Scientist: The target is a KTSC domain-containing protein from Bacteroidota: MRELEVIPHPTMRISILQFNSRFQVRFEAGPMEQIYKFDTALYKDLNAVKSALNDAFIDHVRGVFNSMYTLYSIP

The starting nanobody, numbered sequentially, is: QVQLVESGGGSVQPGESLRLSCQASGRPVRGIPVAWYRQAPGKQRELVARITSFGNTYYGDSAWGRFTISRDNTRNTVYLQMTSLNVEDTAVYYCNGETWTFDGGFLRKDYWGRGTQVTVSS

Backbone model:
């Protein structure tokens, strides 16, 4: 899997990757990941994917990580 | 505290291979993201390879198809296998590890090794 770009963020690593015929956006927060796949038929280039990753989208992803932590069994 | 020590650098000719090692101490590499970065003189530091907490791997443009990152939890070590080296791969290679805590929000801390020199020249 090839990394095309990193979007700076203070608490998450946000990577735009190329996987076969689609873009994959990976969010990493410690032991947790969220993956969003973007079909190149609908999102034709990197700029289209970046436009979809607006502040509201990114803030929602962070909120989901906070909820996921309560389910993750860390001793 | 996590300490990271890189090794395996050296001088090689174009087309040859090297394996870099990043030995961790103070904490297991299991379950933490680890990456290799490189910086050539006069250039910005760039991602070479990353292995996630779950063992997924991805690569920067310059490494794609030639380099492989792997983790050996038994030896508490992360490797970078480099093949088909060329003069443009000459750089200092740095190991980076991330630890995290979750106290009402995610807090990340980065650890860096001192680097290991790789020189590719004919």
């Amino acid at each position: 899997m090839r990394e095309l770009e990193v979007i700076p963020h203070p608490t998450m690593r946000i990577s735009i990757l190329q996987f076969n015929s689609r873009f994959q956006v990976r969010f990493e927060a410690g032991p947790m990941e969220q993956i969003y796949k973007f079909d190149t038929a609908l999102y034709k280039d990197l700029n289209a994917v970046k436009s979809a990753l607006n502040d509201a989208f990114i803030d929602h992803v962070r909120g989901v990580f906070n909820s996921m932590y309560t389910l993750y069994s860390i001793p | 505290q996590v300490q990271l020590v890189e090794s395996g650098g050296g001088s090689v000719q174009p087309g040859e291979s090297l394996r870099l090692s990043c030995q961790a101490s103070g904490r297991p590499v299991r379950g933490i993201p680890v990456a290799w970065y490189r910086q050539a003189p006069g250039k910005q530091r760039e991602l070479v390879a990353r292995i996630t907490s779950f063992g997924n791997t991805y690569y920067g443009d310059s490494a794609w198809g030639r380099f492989t990152i792997s983790r050996d939890n038994t030896r508490n070590t992360v490797y970078l296998q480099m093949t088909s080296l060329n003069v443009e791969d000459t750089a200092v290679y740095y190991c980076n590890g991330e630890t995290w805590t979750f106290d009402g929000g995610f807090l990340r801390k980065d650890y860096w090794g001192r680097g290991t020199q790789v020189t590719v020249s004919s």

All structures and outcomes here are computed predictions, without experimental confirmation.

Take Y58S/D103M. Binder Y58, in CDR2, lies against target M1, E3 and L17 and hydrogen-bonds to R13, S15 and E28; D103, in CDR3, has no lasting contact. Is the change favourable?

Colleague: It is predicted to be neutral, so the start remains the running best. S58 only grazes the target, M103 stays free, and binder Y37, T52 and S53 lose hydrogen bonds. The tyrosine's network appears dispensable.

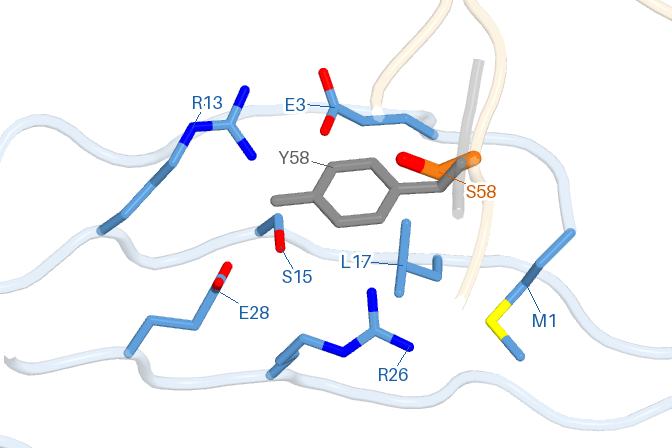
Y58S near target R13, S15 and E28, with the old side chain gray, the new orange and target residues blue. Each close-up shows one of several predicted models, with close polar atoms joined by dashes; the text counts only contacts that most of the models share.

Scientist: Characterise P33I/Y58L/F106I. Besides replacing that tyrosine, it changes CDR1's P33, which brushes target E28, and CDR3's F106, which rests on target T11, A29 and G30.

Colleague: Predicted binding is impaired. No reliable pose emerges, so contacts cannot identify the cause.

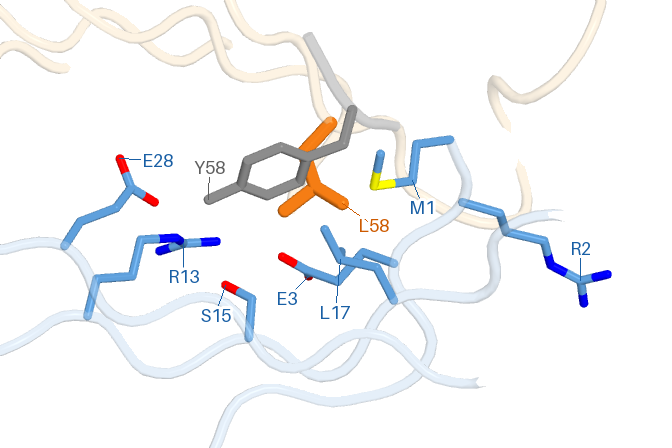
Y58L laid onto the earlier pose, near target M1, E3 and L17.

Scientist: S53V/Y58S/D103M adds a replacement at binder S53, which hydrogen-bonds to target G30's backbone, to the first pair. Stronger or weaker than the running best?

Colleague: Neither; it is predicted to bind equivalently. V53 makes no lasting contact, while binder E98 gains a salt bridge to target R13. The serine's bond seems expendable too.

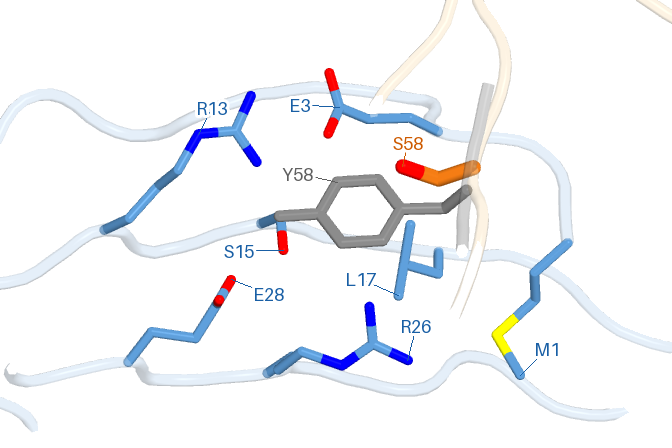
Y58S in this mutant, near target M1, E3 and L17.

Scientist: Would you keep T52I/Y59A/W100S? Binder T52 touches target E28 and hydrogen-bonds to E33, Y59 pairs backbones with target M1 and E3, and W100 covers target G30 and P31.

Colleague: Drop it; modelled binding suffers. The pose is uncertain, but losing a hydroxyl and a broad ring could both matter.

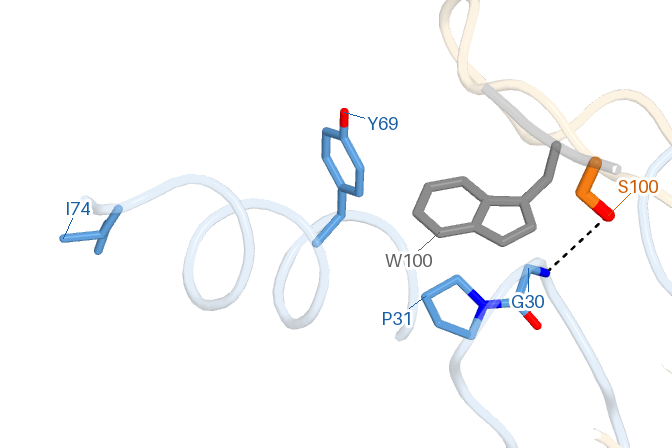
W100S beside target G30, P31 and Y69.

Scientist: Is S53N/T57R/R108K favourable? Binder S53 has that backbone bond, T57 grazes target M1, and R108 skims target H9 through R13.

Colleague: No, it is predicted to be unfavourable. Without a dependable pose, the reason stays open.

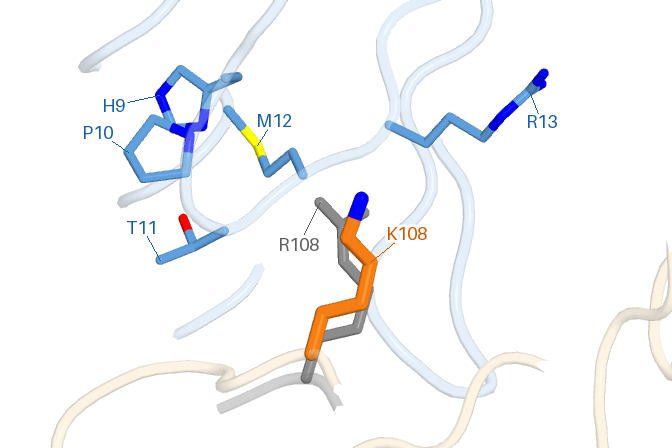
R108K beside target H9 through R13.

Scientist: Characterise F54I/Y58D/F102W. Binder F54 sits on target P31 and E33, Y58 holds its hydrogen-bond network, and F102 meets target Y69 through packing and a backbone hydrogen bond.

Colleague: Predicted binding improves, making this the running best. D58 forms a salt bridge with target R26 and hydrogen-bonds to M1's backbone. I54 retains target E33, and W102 spans target N66 and Y69. The charge pair and larger ring may help, though neither is isolated.

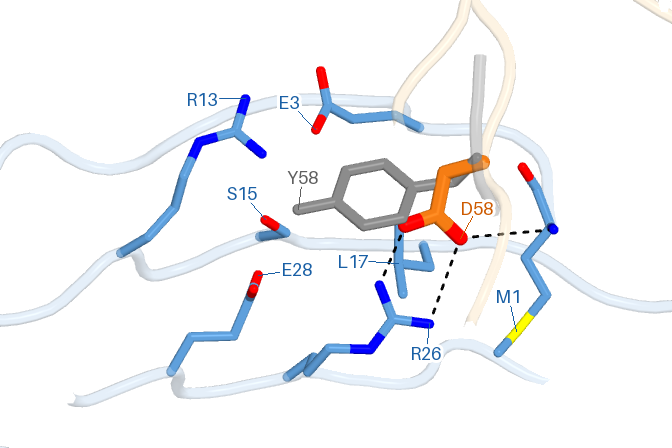
Y58D near target M1, L17 and R26.

Scientist: Is Y59V/L107D stronger or weaker? Binder Y59 pairs with target M1 and E3; L107 has no regular partner.

Colleague: Weaker, by prediction. V59 preserves the pairing and D107 stays free, but binder N56 and R108 lose packing against target R26 and T11, respectively. The cost may be indirect, and its source is unclear.

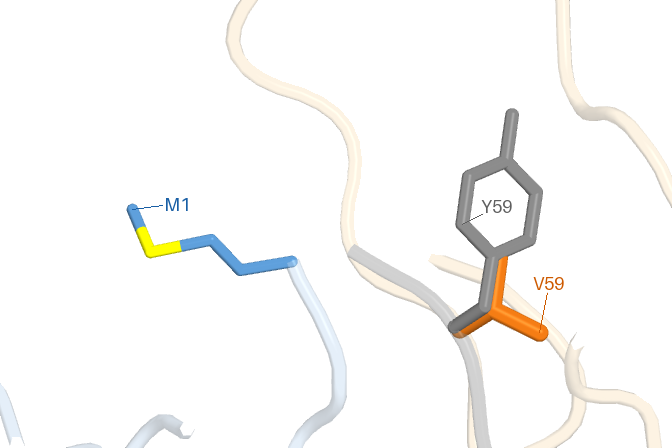
Y59V beside target M1.

Scientist: Keep or drop T52H/W100Q? Binder T52 now touches target R26 and E28 while bonding to E33; W100 contacts target G30, P31 and Y69.

Colleague: Drop it; expected binding suffers greatly. There is no trustworthy pose. Histidine may crowd threonine's site, and glutamine lacks tryptophan's flat packing surface.

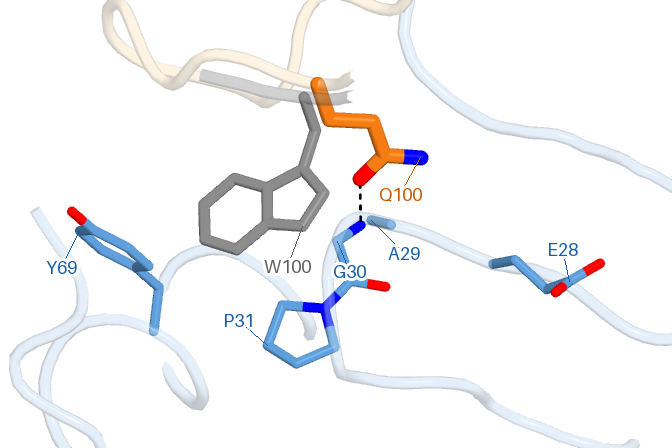
W100Q near target G30, P31 and Y69.

Scientist: Is S53V/D103M/D110N favourable? Binder S53 now only brushes target G30, P31 and E33, and neither CDR3 aspartate has a steady contact.

Colleague: Yes, the prediction is favourable, and it becomes the running best. V53 touches lightly, while M103 and N110 stay free. Binder F106 trades target P31 for F65, and R108 bonds to target M12's backbone. Removing two negative charges might reposition CDR3, but the replacements' own contacts don't explain the gain.

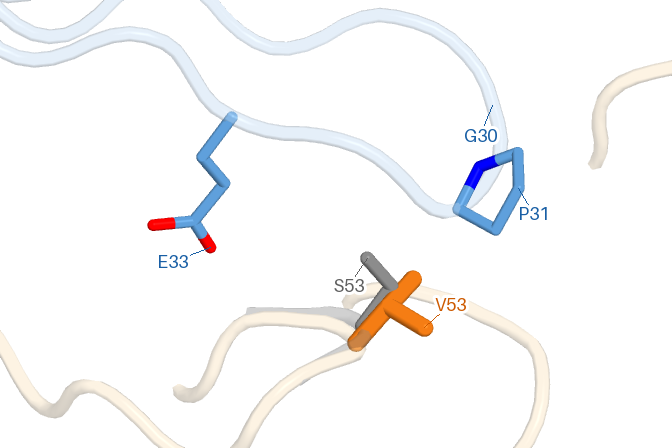
S53V near target G30, P31 and E33.

Scientist: Characterise N56W/G105I/F106L. Binder N56 touches target R26 and hydrogen-bonds to E33, G105 grazes target N66, and F106 nestles among target A29, G30, M32, F65 and Y69.

Colleague: Computed binding is severely impaired. W56 adds target M1 and I35, and I105 reaches target T11, but L106 retains only target A29. The added packing perhaps cannot offset losing the ring or glycine's flexibility.

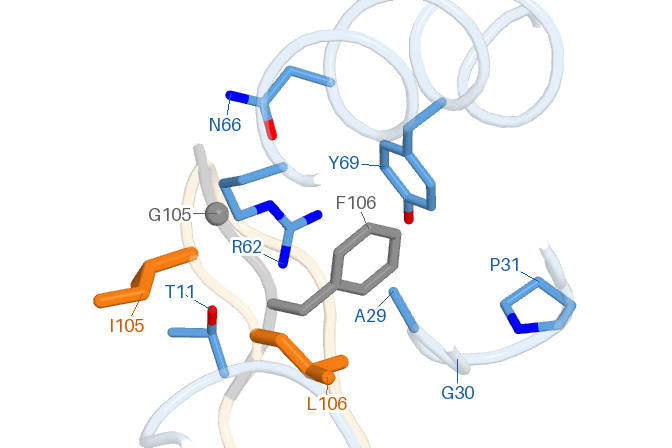
F106L and G105I near target T11, A29 and Y69.

Scientist: Is T52L/W100Y/F106L stronger or weaker? Binder T52 bonds to target E33, and both rings lie against target G30 and Y69.

Colleague: Much weaker in the prediction, with no convincing pose. Leucine cannot supply threonine's hydrogen bond, and smaller CDR3 side chains may cover the target's loop poorly.

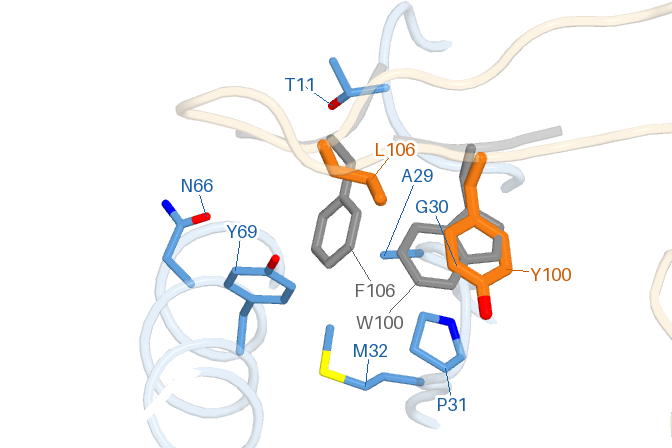
F106L and W100Y near target G30, P31 and Y69.

Scientist: Would you keep R50D/Y59F/R108F? Binder R50 forms a salt bridge with target E28 beside the like-charged R13. Y59 pairs backbones, and R108 lies along target T11 through R13, hydrogen-bonding to the H9 and M12 backbones.

Colleague: Drop it; predicted binding suffers badly. The placement is unresolved, but D50 could repel target E28, and phenylalanine cannot donate arginine's hydrogen bonds.

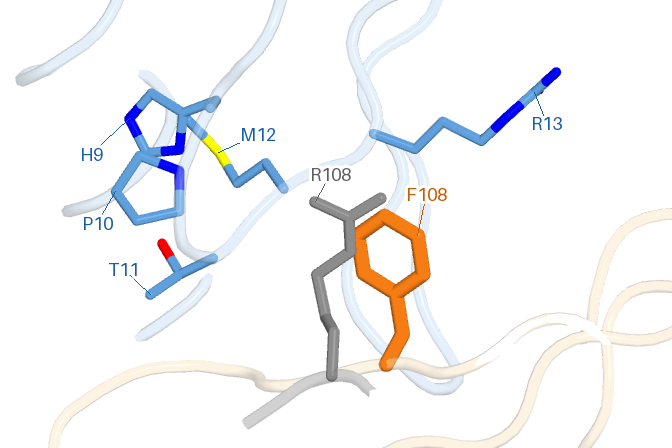
R108F beside target H9 through R13.

Scientist: Is R50P/T52L/F106L favourable? These binder residues supply the salt bridge to target E28, a bond to target E33 and packing around target M32.

Colleague: No, it is computed to be strongly unfavourable, and no firm pose appears. All three interactions may weaken, and proline could distort the binder's strand.

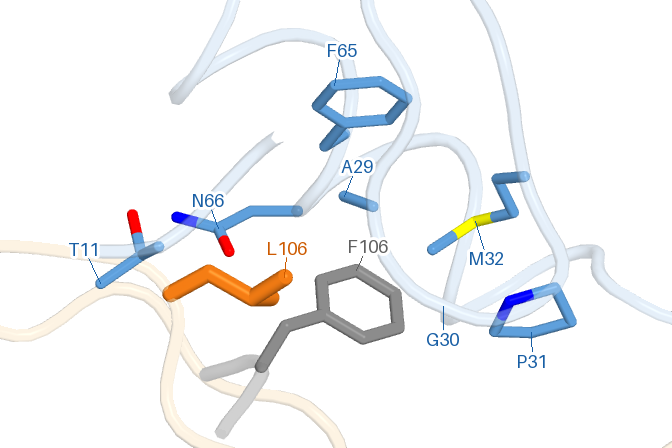
F106L near target A29, M32 and F65.

Scientist: Characterise V53W/E98Q/R108H. Binder V53 brushes target G30 and P31, E98 grazes target R13, and R108 grips the target's H9 to M12 loop.

Colleague: Modelled binding is impaired. W53 leans on target P31 and Q98 remains marginal, while H108 leaves that loop for target G30's backbone. Losing arginine's grip is a plausible cause.

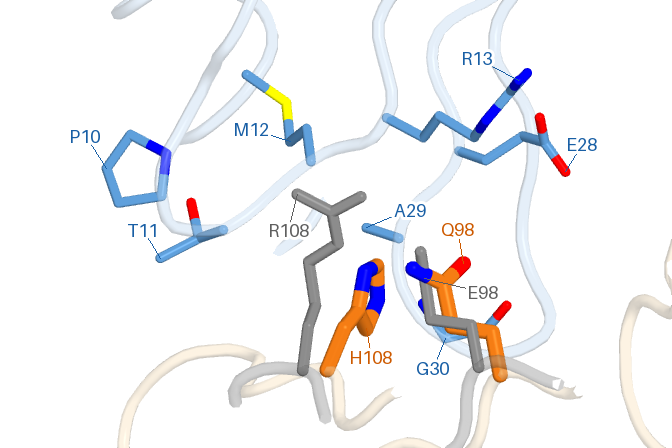
R108H and E98Q near target M12, R13 and G30.

Scientist: Is D58S/Y59V stronger or weaker? Binder D58 engages target R26, M1 and L17; Y59 pairs with target M1 and E3.

Colleague: It is predicted to be stronger and becomes the running best. S58 touches lightly and V59 keeps the pairing. Binder T57 switches its backbone bond from target M1 to R26, and T52 adds packing on target E33. Serine may let CDR2 settle differently, though both new residues appeared earlier without a gain, so context probably matters.

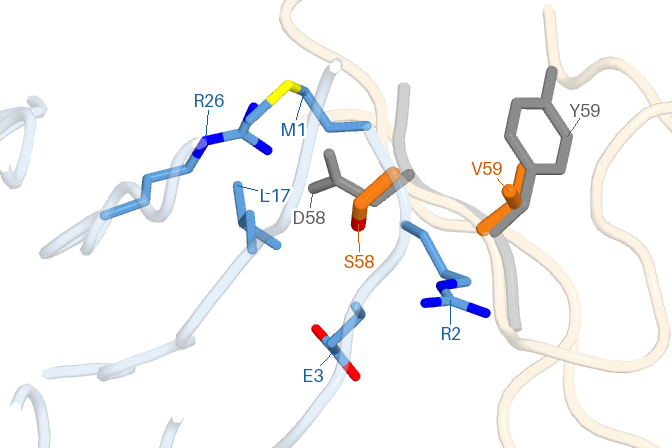
D58S and Y59V near target M1, E3 and R26.

Scientist: Keep or drop V59Q/W100L? Binder V59 holds that pairing, and W100 covers target G30, P31 and Y69.

Colleague: Drop it; expected binding falls sharply. Q59 still pairs, but L100 reaches only target A29, and binder F106 loses target A29 and G30. This suggests the two rings support each other, although Q59 may contribute.

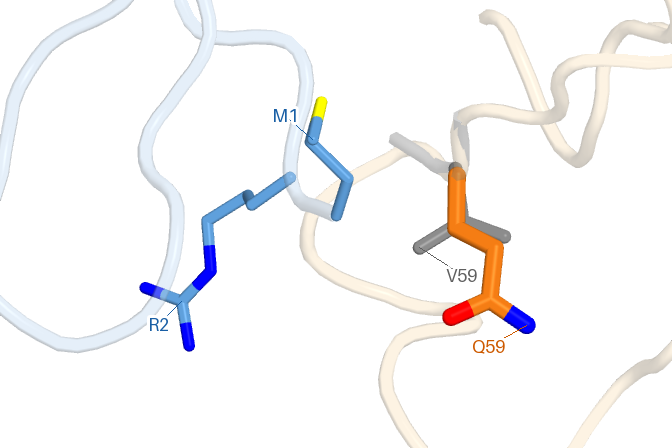
V59Q beside target M1 and R2.

Scientist: Is V53I/N56S/S58W favourable? Binder V53 rests on target P31, N56 hydrogen-bonds to target E33, and S58 skims target M1, E3, L17 and R26.

Colleague: No, the prediction is strongly unfavourable, without a reliable pose. Serine may fall short of target E33, and tryptophan may crowd CDR2.

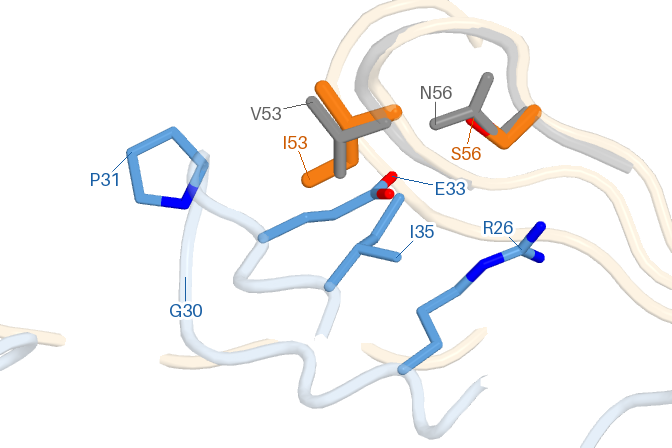
V53I and N56S laid onto the earlier pose, near target R26, P31 and E33.

Scientist: Which design is best overall?

Colleague: The one carrying S53V/F54I/Y58S/Y59V/F102W/D103M/D110N. It is predicted to bind far better than the start, with moderate confidence in its interface: QVQLVESGGGSVQPGESLRLSCQASGRPVRGIPVAWYRQAPGKQRELVARITVIGNTSVGDSAWGRFTISRDNTRNTVYLQMTSLNVEDTAVYYCNGETWTWMGGFLRKNYWGRGTQVTVSS

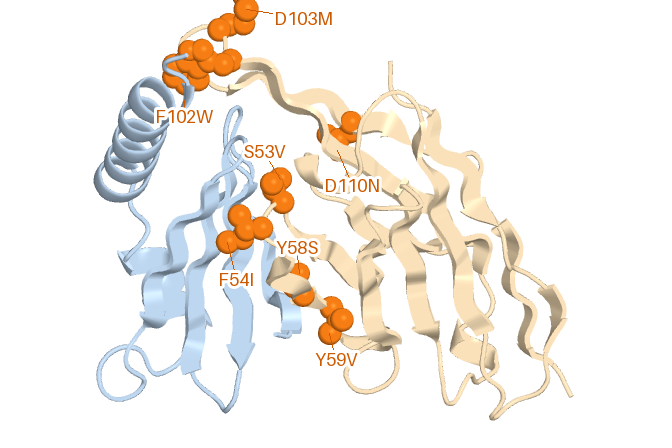
The final complex, with the target pale blue, the binder pale orange and changed side chains as orange spheres.

Scientist: What does this target want from a binder?

Colleague: Along the target's strands, the predictions favour polar CDR2 partners: R50 for target E28, and T52 and N56 for target E33. Binder position 59 pairs through its backbone, small serine suffices at 58, and V53 and I54 add compact packing. Framework L47, D61 and W64 hold the target's first three residues.

In CDR3, they favour large aromatics at 100, 102 and 106, covering target A29 through M32 and the helix at N66 and Y69, plus arginine at 108 to reach the target's H9 and M12 backbones.

They disfavour mutants that shrink binder W100 or F106, enlarge T52, or remove R50 or R108. Because those replacements always come with others, each individual preference remains an inference.